The target is ribosomal protein S12 methylthiotransferase RimO from Bartonella.

Target sequence: MAKQQKISTHLLKKKVGKRLQILIDESQGKIAKGLSQYDAPEIDGVVYISSRLPLRVGEFVIVKIERSDAYDLYGIAV

Starting minibinder sequence: SSIVEKIAEALMRMLESGEVDNMSEDQVQDIHAEAFITFIRNVPESENIRESMKRLMRVLKEFMRKWRAKRAALQQQ

Predicted starting complex, target first:
Amino acid sequence: MAKQQKISTHLLKKKVGKRLQILIDESQGKIAKGLSQYDAPEIDGVVYISSRLPLRVGEFVIVKIERSDAYDLYGIAV
Amino acid sequence: SSIVEKIAEALMRMLESGEVDNMSEDQVQDIHAEAFITFIRNVPESENIRESMKRLMRVLKEFMRKWRAKRAALQQQ
């Protein structure tokens, strides 16, 4: 288990600094959770998003990834 | 104290001081967005970020609930 978590952490960390297209799955207005369209096999979790504008479920947004952990990504909508 | 605890304390102070009483929903959502940004930029890598993020989401939901309740009470005056 620790080896797979270390591998997942490494793969997700490569996304930091990149811009990904994210489908909004849940929203609290300017904070949301979404799913990556292009990196789904290696991203088992969600992308947490902050935005200058309210986000709607079903919307696609471009997110600059700021942080990662073993499961999830964290970023700011552009 | 953790970054989430510091954010929660700051939000509670804002509620108690009355400084958010006259804000719109949009302005309060800006506070949520700023809290999120503060979190991702300050949470140490040694921390369980996923667990801390879930705690932050609960803190923000509770802040919104309390703000709406206070605003509703003020509008009944």
């Amino acid at each position: 288990m620790a080896k797979q978590q270390k591998i997942s952490t490494h793969l997700l960390k490569k996304k930091v600094g990149k811009r990904l297209q994210i489908l909004i799955d849940e929203s609290q207005g300017k904070i949301a959770k979404g799913l990556s369209q292009y990196d789904a096999p290696e991203i088992d979790g969600v992308v947490y998003i902050s935005s200058r504008l309210p986000l709607r479920v079903g919307e696609f947004v471009i997110v600059k990834i700021e942080r990662s952990d073993a499961y999830d990504l964290y970023g700011i909508a552009v | 104290s953790s970054i989430v605890e510091k954010i929660a304390e700051a939000l509670m102070r804002m509620l108690e001081s009355g400084e958010v009483d006259n804000m719109s929903e949009d302005q309060v959502q800006d506070i949520h967005a700023e809290a999120f940004i503060t979190f991702i930029r300050n949470v140490p890598e040694s921390e369980n970020i996923r667990e801390s993020m879930k705690r932050l989401m609960r803190v923000l939901k509770e802040f919104m609930r309390k703000w709406r309740a206070k605003r509703a009470a003020l509008q009944q005056q």

All structures here are predicted, and every outcome is computed from them rather than measured.

Problem 1. The first round makes D30S/I49L. Binder Asp30, in helix 2, forms a salt bridge with target Lys30, and binder Ile49, in helix 3, rests against target Tyr74. How does the interface respond?

Solution. The modelled interface improves, and this variant becomes the working design. Ser30 hydrogen-bonds to target Lys30, which also gains a backbone hydrogen bond with binder Asp26. Leu49 reaches target Asp69 as well as Tyr74. Leucine's shape may fit better, but this round cannot separate the two mutations.

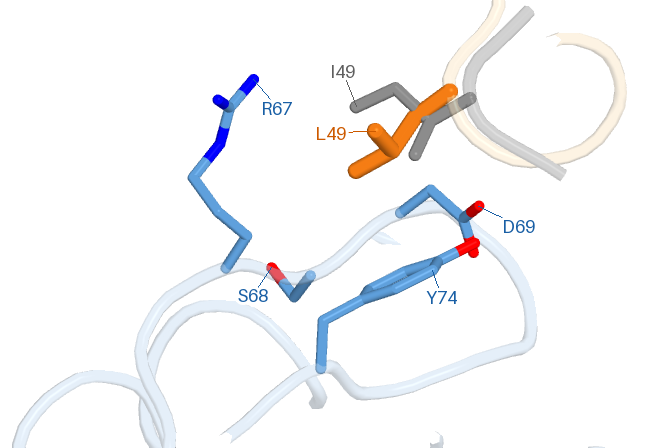
I49L, with the old side chain in gray, the new one in orange, and target Arg67, Ser68, Asp69 and Tyr74 in blue. In every panel, a dashed line is a polar contact in that particular model; the discussion ignores those that don't recur across predictions.

Problem 2. L49A shortens the helix 3 leucine that lies against target Asp69 and Tyr74. What follows?

Solution. The modelled interface deteriorates, so Leu49 stays. Alanine keeps the contact with target Tyr74 but loses Asp69. Although binder Val43 and Pro44 gain contacts with target Arg67, a methyl group is probably too small to fill this site.

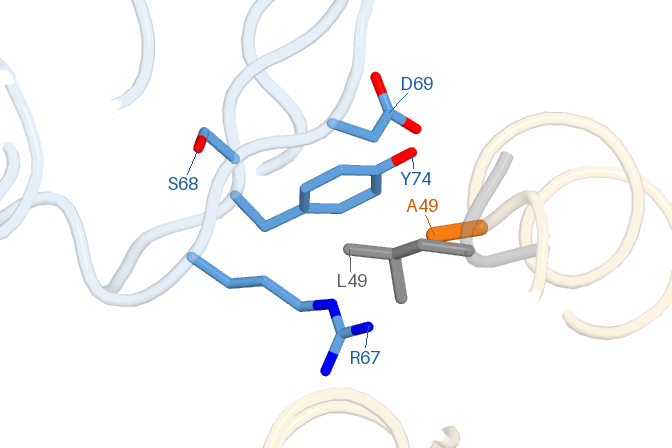
L49A beside target Arg67, Ser68, Asp69 and Tyr74.

Problem 3. Binder His32, in helix 2, only grazes target Ile31. What does H32Q do?

Solution. It improves the modelled interface and joins the working design. Gln32 lightly brushes target Gln28 and Ile31, contacts too faint to explain the gain.

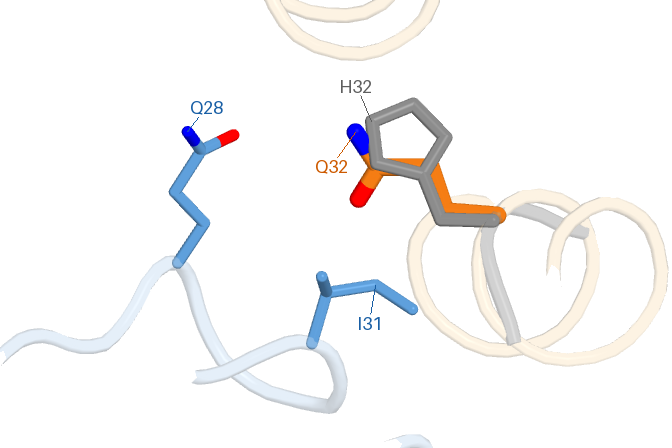
H32Q near target Gln28 and Ile31.

Problem 4. Binder Val43, in the loop between helices 2 and 3, makes a backbone hydrogen bond with target Arg67. How does V43H fare?

Solution. The modelled interface is essentially unchanged, and the working design keeps valine. Histidine makes the same bond, as is reasonable for an interaction that runs through the backbone.

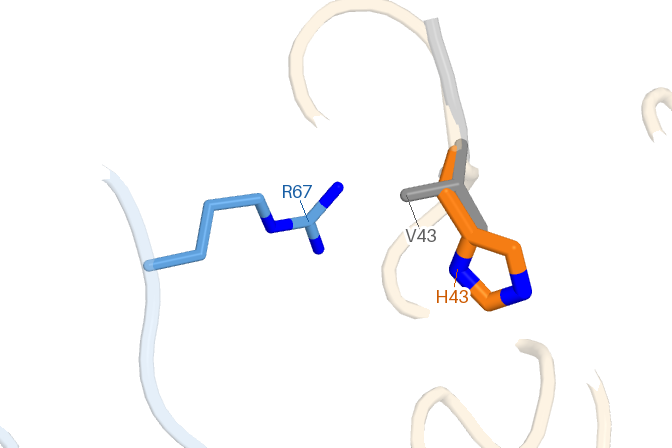
V43H next to target Arg67.

Problem 5. D26Y/Q29Y alters two helix 2 residues that meet target Lys30: Asp26 through a salt bridge and a backbone hydrogen bond, Gln29 through packing. What is the effect?

Solution. The modelled interface deteriorates sharply, and both mutations are dropped. Tyr26 lies against target Lys30 and Pro54 without either polar link, while Tyr29 covers target Gln28, Gly29 and Lys30. The lost bonds or the added bulk could be responsible.

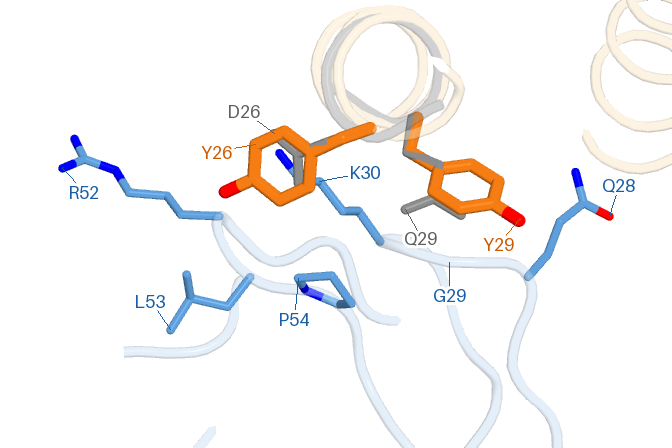
D26Y/Q29Y among target Gln28, Gly29, Lys30 and Pro54.

Problem 6. In binder helix 2, Gln29 leans on target Lys30, and Phe36 spans target Ile31, Tyr48, Ile49 and Ser50. What happens with Q29S/F36A?

Solution. A large deterioration of the modelled interface rules the pair out. Ser29 hardly reaches target Lys30, and Ala36 retains only target Ile31. Binder Ala33 loses its backbone hydrogen bond to target Ser50, and new contacts, including a salt bridge from binder Glu34 to target Arg52, do not compensate. Lost hydrophobic packing at position 36 is a plausible cause, though Q29S may contribute.

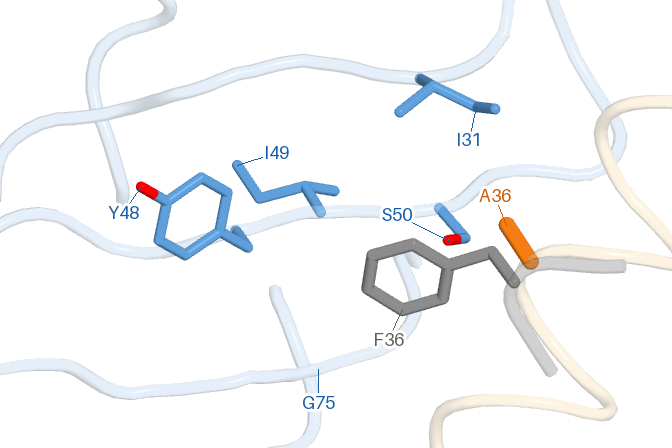
F36A facing target Ile31, Tyr48, Ile49 and Ser50.

Problem 7. This round tries D26Q/R50Y. Asp26, in helix 2, pairs with target Lys30. Arg50, in helix 3, has a salt bridge to target Asp72, packing against Tyr71 and a backbone hydrogen bond to Asp69. What results?

Solution. The modelled interface deteriorates, and neither mutation is kept. Both new residues preserve the backbone hydrogen bonds, but the salt bridges and the contact with target Tyr71 disappear. Charge pairing probably matters at one site or both.

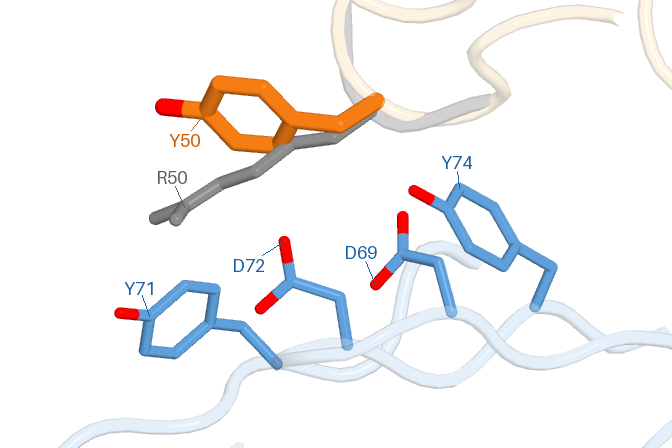
R50Y with target Asp69, Tyr71, Asp72 and Tyr74.

Problem 8. Q29N/V43I changes helix 2 Gln29, which touches target Lys30, and loop Val43, which has a backbone hydrogen bond to target Arg67. How does the variant compare?

Solution. The modelled interface holds steady, and the working design stays as it is. Asn29 still meets target Lys30, while Ile43 only skims target Arg67. These conservative substitutions appear to be tolerated.

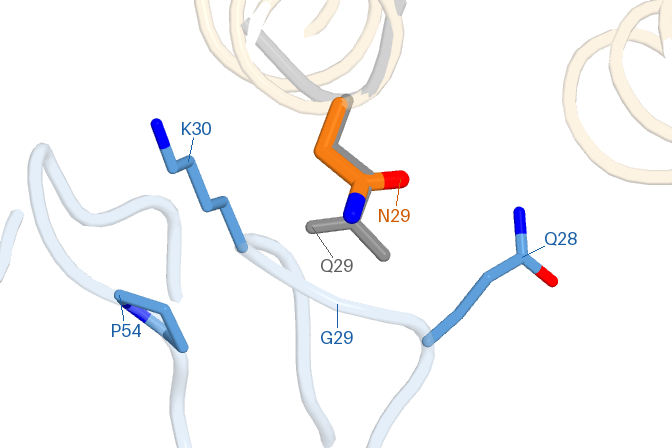
Q29N beside target Gln28, Gly29, Lys30 and Pro54.

Problem 9. Binder Asp26, in helix 2, forms its salt bridge with target Lys30, and binder Lys61, in helix 3, scarcely reaches target Gln28. What comes of D26Y/K61L?

Solution. Little changes in the modelled interface, and the pair is set aside. Tyr26 trades the salt bridge for packing against target Lys30 and Pro54 but keeps the backbone hydrogen bond, and Leu61 settles against target Gln28. Unless K61L masks a cost, this points to Q29Y, alone or combined with Tyr26, as the trouble in round 5.

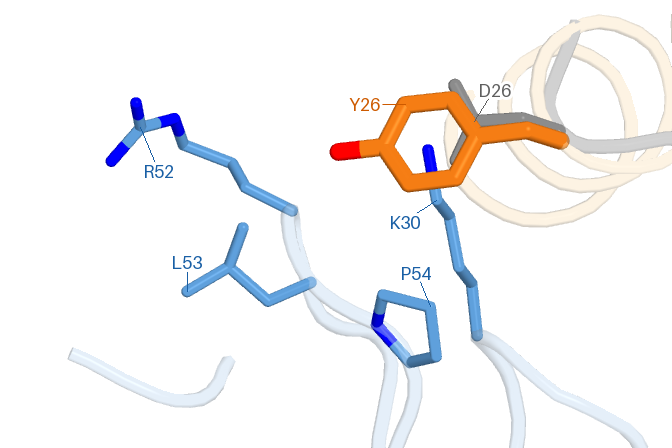
D26Y near target Lys30, Arg52, Leu53 and Pro54.

Problem 10. S30A/E45D replaces helix 2 Ser30, hydrogen-bonded to target Lys30, and loop Glu45, in marginal contact with target Arg67. What is the outcome?

Solution. The modelled interface stays level, so neither is adopted. Ala30 loses the hydrogen bond, while Asp45 gains a salt bridge to target Arg67. The effects may cancel, or both may be small.

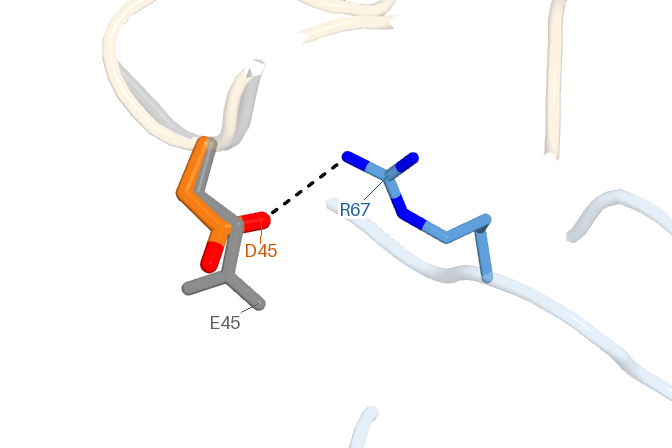
E45D alongside target Arg67.

Problem 11. Binder Arg41, in helix 2, just brushes target Ile76. What does R41Y bring?

Solution. It leaves the modelled interface much as it was and is not retained. Tyr41 hydrogen-bonds to target Glu66 and lies against both Glu66 and Ile76. Added contacts do not necessarily strengthen predicted binding.

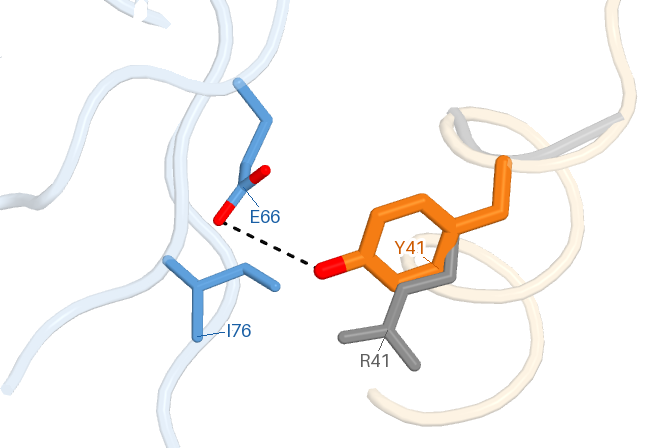
R41Y with target Glu66 and Ile76.

Problem 12. In the binder loop, Val43 has a backbone hydrogen bond to target Arg67, which its neighbour Pro44 only grazes. How does V43I/P44Q turn out?

Solution. There is no appreciable change in the modelled interface, and the working design stands. Ile43 keeps the bond, and Gln44 finds no lasting partner. Neither side chain seems to contribute much.

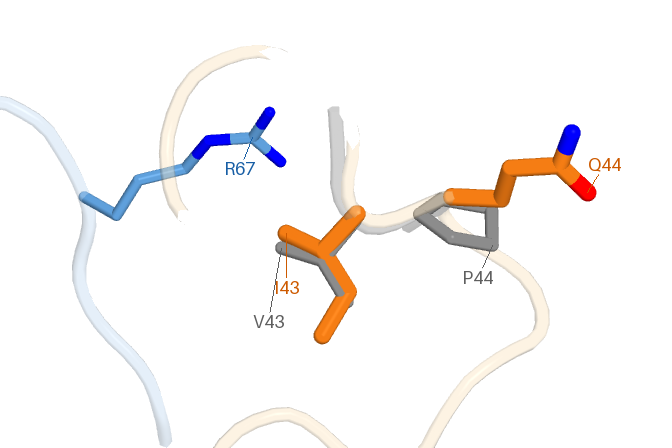
V43I/P44Q next to target Arg67.

Problem 13. F36E/V43I replaces the helix 2 ring that covers target Ile31, Tyr48, Ile49 and Ser50, along with the loop valine bonded to target Arg67. What happens?

Solution. The modelled interface deteriorates severely, and the variant is discarded. The binder cannot be placed reliably, so its new contacts are unknown. Because V43I is tolerated in rounds 8 and 12, the likely cause is glutamate's charge against a largely nonpolar patch.

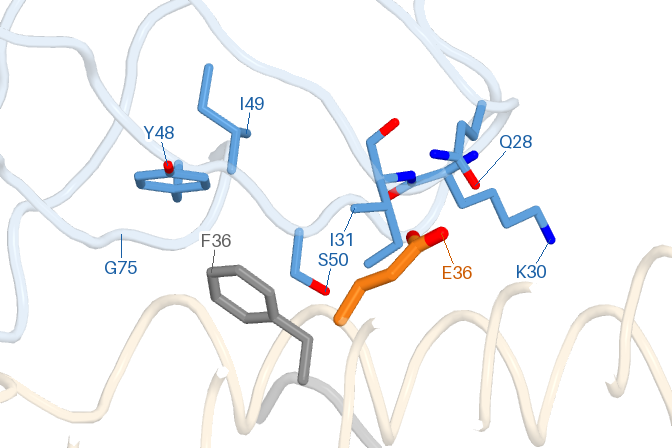
F36E, laid onto the earlier design's pose, with target Ile31, Tyr48, Ile49 and Ser50.

Problem 14. D26Y/L49Y changes helix 2 Asp26, the partner of target Lys30, and helix 3 Leu49, which sits against target Asp69 and Tyr74. What is the result?

Solution. The pair is rejected after a steep deterioration of the modelled interface. Tyr26 makes the same contacts as in round 9. Tyr49 keeps leucine's partners and adds packing and a hydrogen bond with target Arg67. The contacts do not explain the loss, but the earlier tolerance of Tyr26 suggests that tyrosine is too bulky at binder position 49.

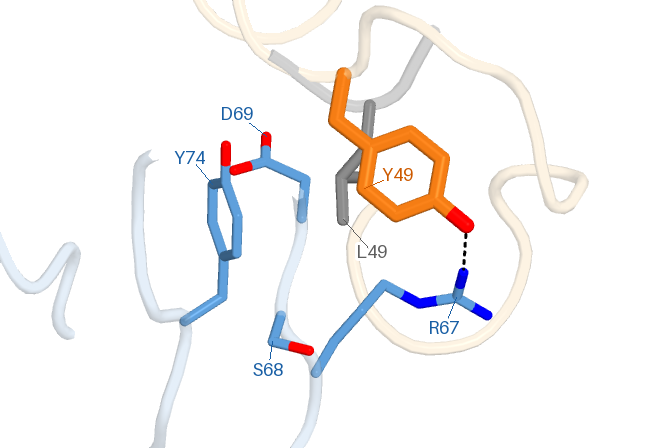
L49Y among target Arg67, Ser68, Asp69 and Tyr74.

Problem 15. Binder Ile40, in helix 2, rests on target Glu66 and makes a backbone hydrogen bond to Arg67. Binder Lys61, in helix 3, lightly touches target Gln28. How does I40D/K61Q fare?

Solution. The modelled interface deteriorates greatly, and neither mutation is carried forward. No dependable arrangement of the complex emerges. Aspartate would put a negative charge beside target Glu66 and remove hydrophobic surface, making I40D the likelier cause, though it is not tested alone.

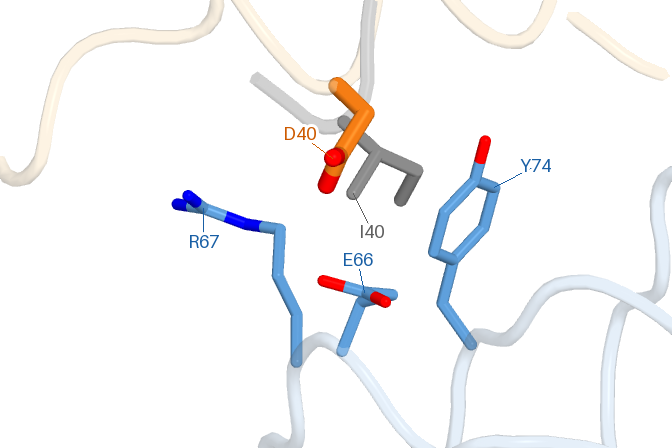
I40D near target Glu66, Arg67 and Tyr74.

Problem 16. In binder helix 2, Asp26 pairs with target Lys30, and Arg41 has a faint contact with target Ile76. What does D26W/R41E do?

Solution. It makes the modelled interface deteriorate and is dropped. Trp26 keeps the backbone hydrogen bond and spreads over target Lys30, Leu53 and Pro54, but the salt bridge is gone. Glu41 has no stable contact. The large indole ring or repulsion between binder Glu41 and target Glu66 could account for the loss.

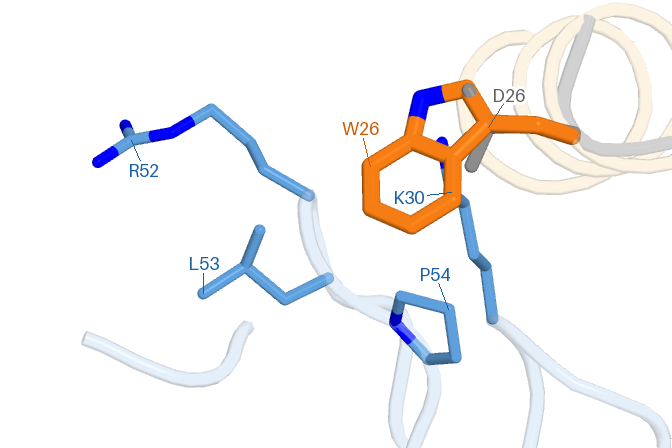
D26W beside target Lys30, Arg52, Leu53 and Pro54.

Problem 17. I37V removes one carbon from the helix 2 residue lying against target Ile76. What follows?

Solution. The modelled interface is about the same, and Ile37 remains. Valine still reaches target Ile76, so either branched side chain seems sufficient.

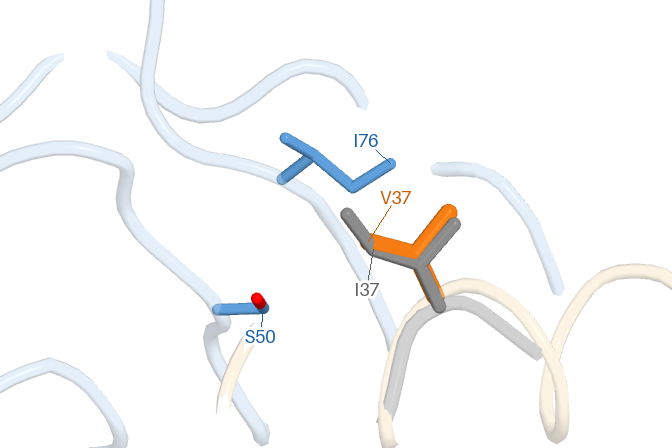
I37V with target Ser50 and Ile76.

Problem 18. Binder Ser30, in helix 2, hydrogen-bonds to target Lys30. What is the effect of S30D, which restores the starting residue?

Solution. The modelled interface hardly shifts, and the working design keeps serine. Aspartate recovers the salt bridge to target Lys30 without evident benefit. This suggests that I49L supplies the gain in round 1, although the present comparison also includes Gln32.

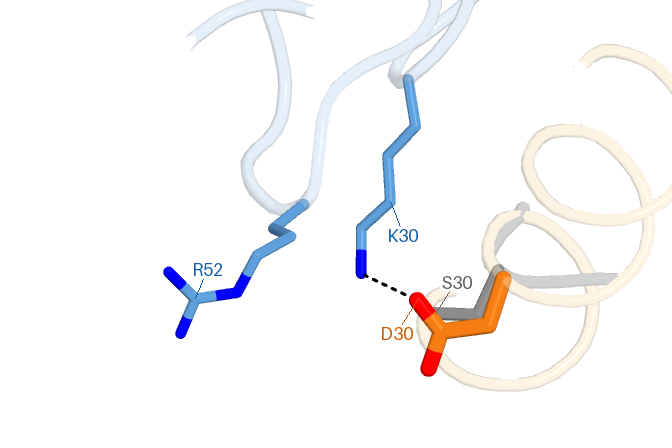
S30D near target Lys30 and Arg52.

Problem 19. F36L/V43H changes helix 2 Phe36, which contacts target Ile31, Tyr48, Ile49 and Ser50, and loop Val43, with its backbone hydrogen bond to target Arg67. How does the interface respond?

Solution. The modelled interface improves, and both mutations enter the working design. Leu36 touches target Ile31 and Ser50, and His43 preserves the backbone bond. Binder Gln32 now presses against target Ile31 and binder Ile37 against target Ser50, while binder Ile40 leaves target Glu66. Since V43H alone is neutral in round 4, F36L probably drives the gain, perhaps with help from histidine. Leucine may let the helix settle closer while supplying nonpolar bulk that alanine and glutamate lack.

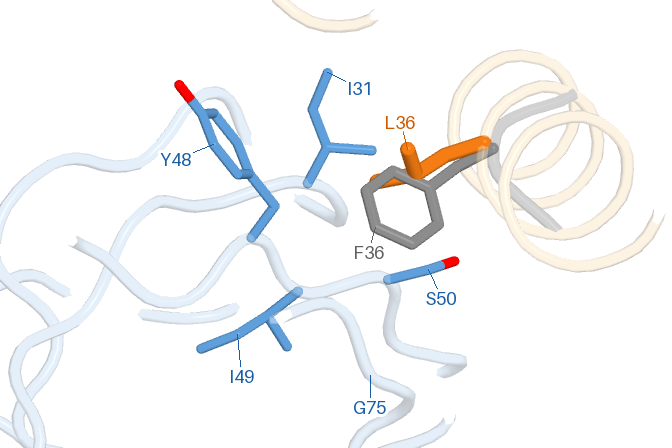
F36L facing target Ile31, Tyr48, Ile49 and Ser50.

The best design overall carries D30S/H32Q/F36L/V43H/I49L. Its interface is confidently predicted and, in the models, greatly improved over the start.

Final sequence: SSIVEKIAEALMRMLESGEVDNMSEDQVQSIQAEALITFIRNHPESENLRESMKRLMRVLKEFMRKWRAKRAALQQQ

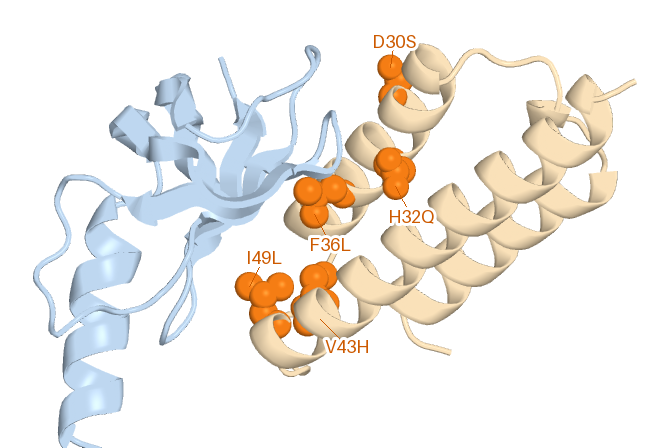
The whole final complex, with the target in pale blue, the binder in pale orange and the side chains that differ from the start as orange spheres.

Against this target, the predictions favor medium-sized hydrophobic side chains on the binder's second and third helices. Leucine is preferred at position 36, against target Ile31 and Ser50, and at position 49, against target Arg67 and Tyr74. Isoleucine suits position 40, also beside target Arg67 and Tyr74, and either isoleucine or valine serves at 37, over target Ile76. Binder Met53, Met57 and Leu60 extend the packing across target Ile31, Tyr48 and Tyr74, though no round varies them.

Around that core, the predictions favor glutamine over histidine at position 32. They also support keeping binder Arg50 opposite target Asp72 and binder Asp26 opposite target Lys30, although neither is tested alone and position 26 can accept tyrosine. Position 41, near target Glu66, takes arginine or tyrosine. Position 30 and loop positions 43 to 45 tolerate the substitutions tried.

The predictions argue against alanine or tyrosine at 49, alanine or glutamate at 36, aspartate at 40 and tyrosine at 29. Of these, only L49A is tested alone, and the rest are inferred from paired mutations. Overall, predicted binding appears to depend more on side chains of suitable size and polarity than on added contacts.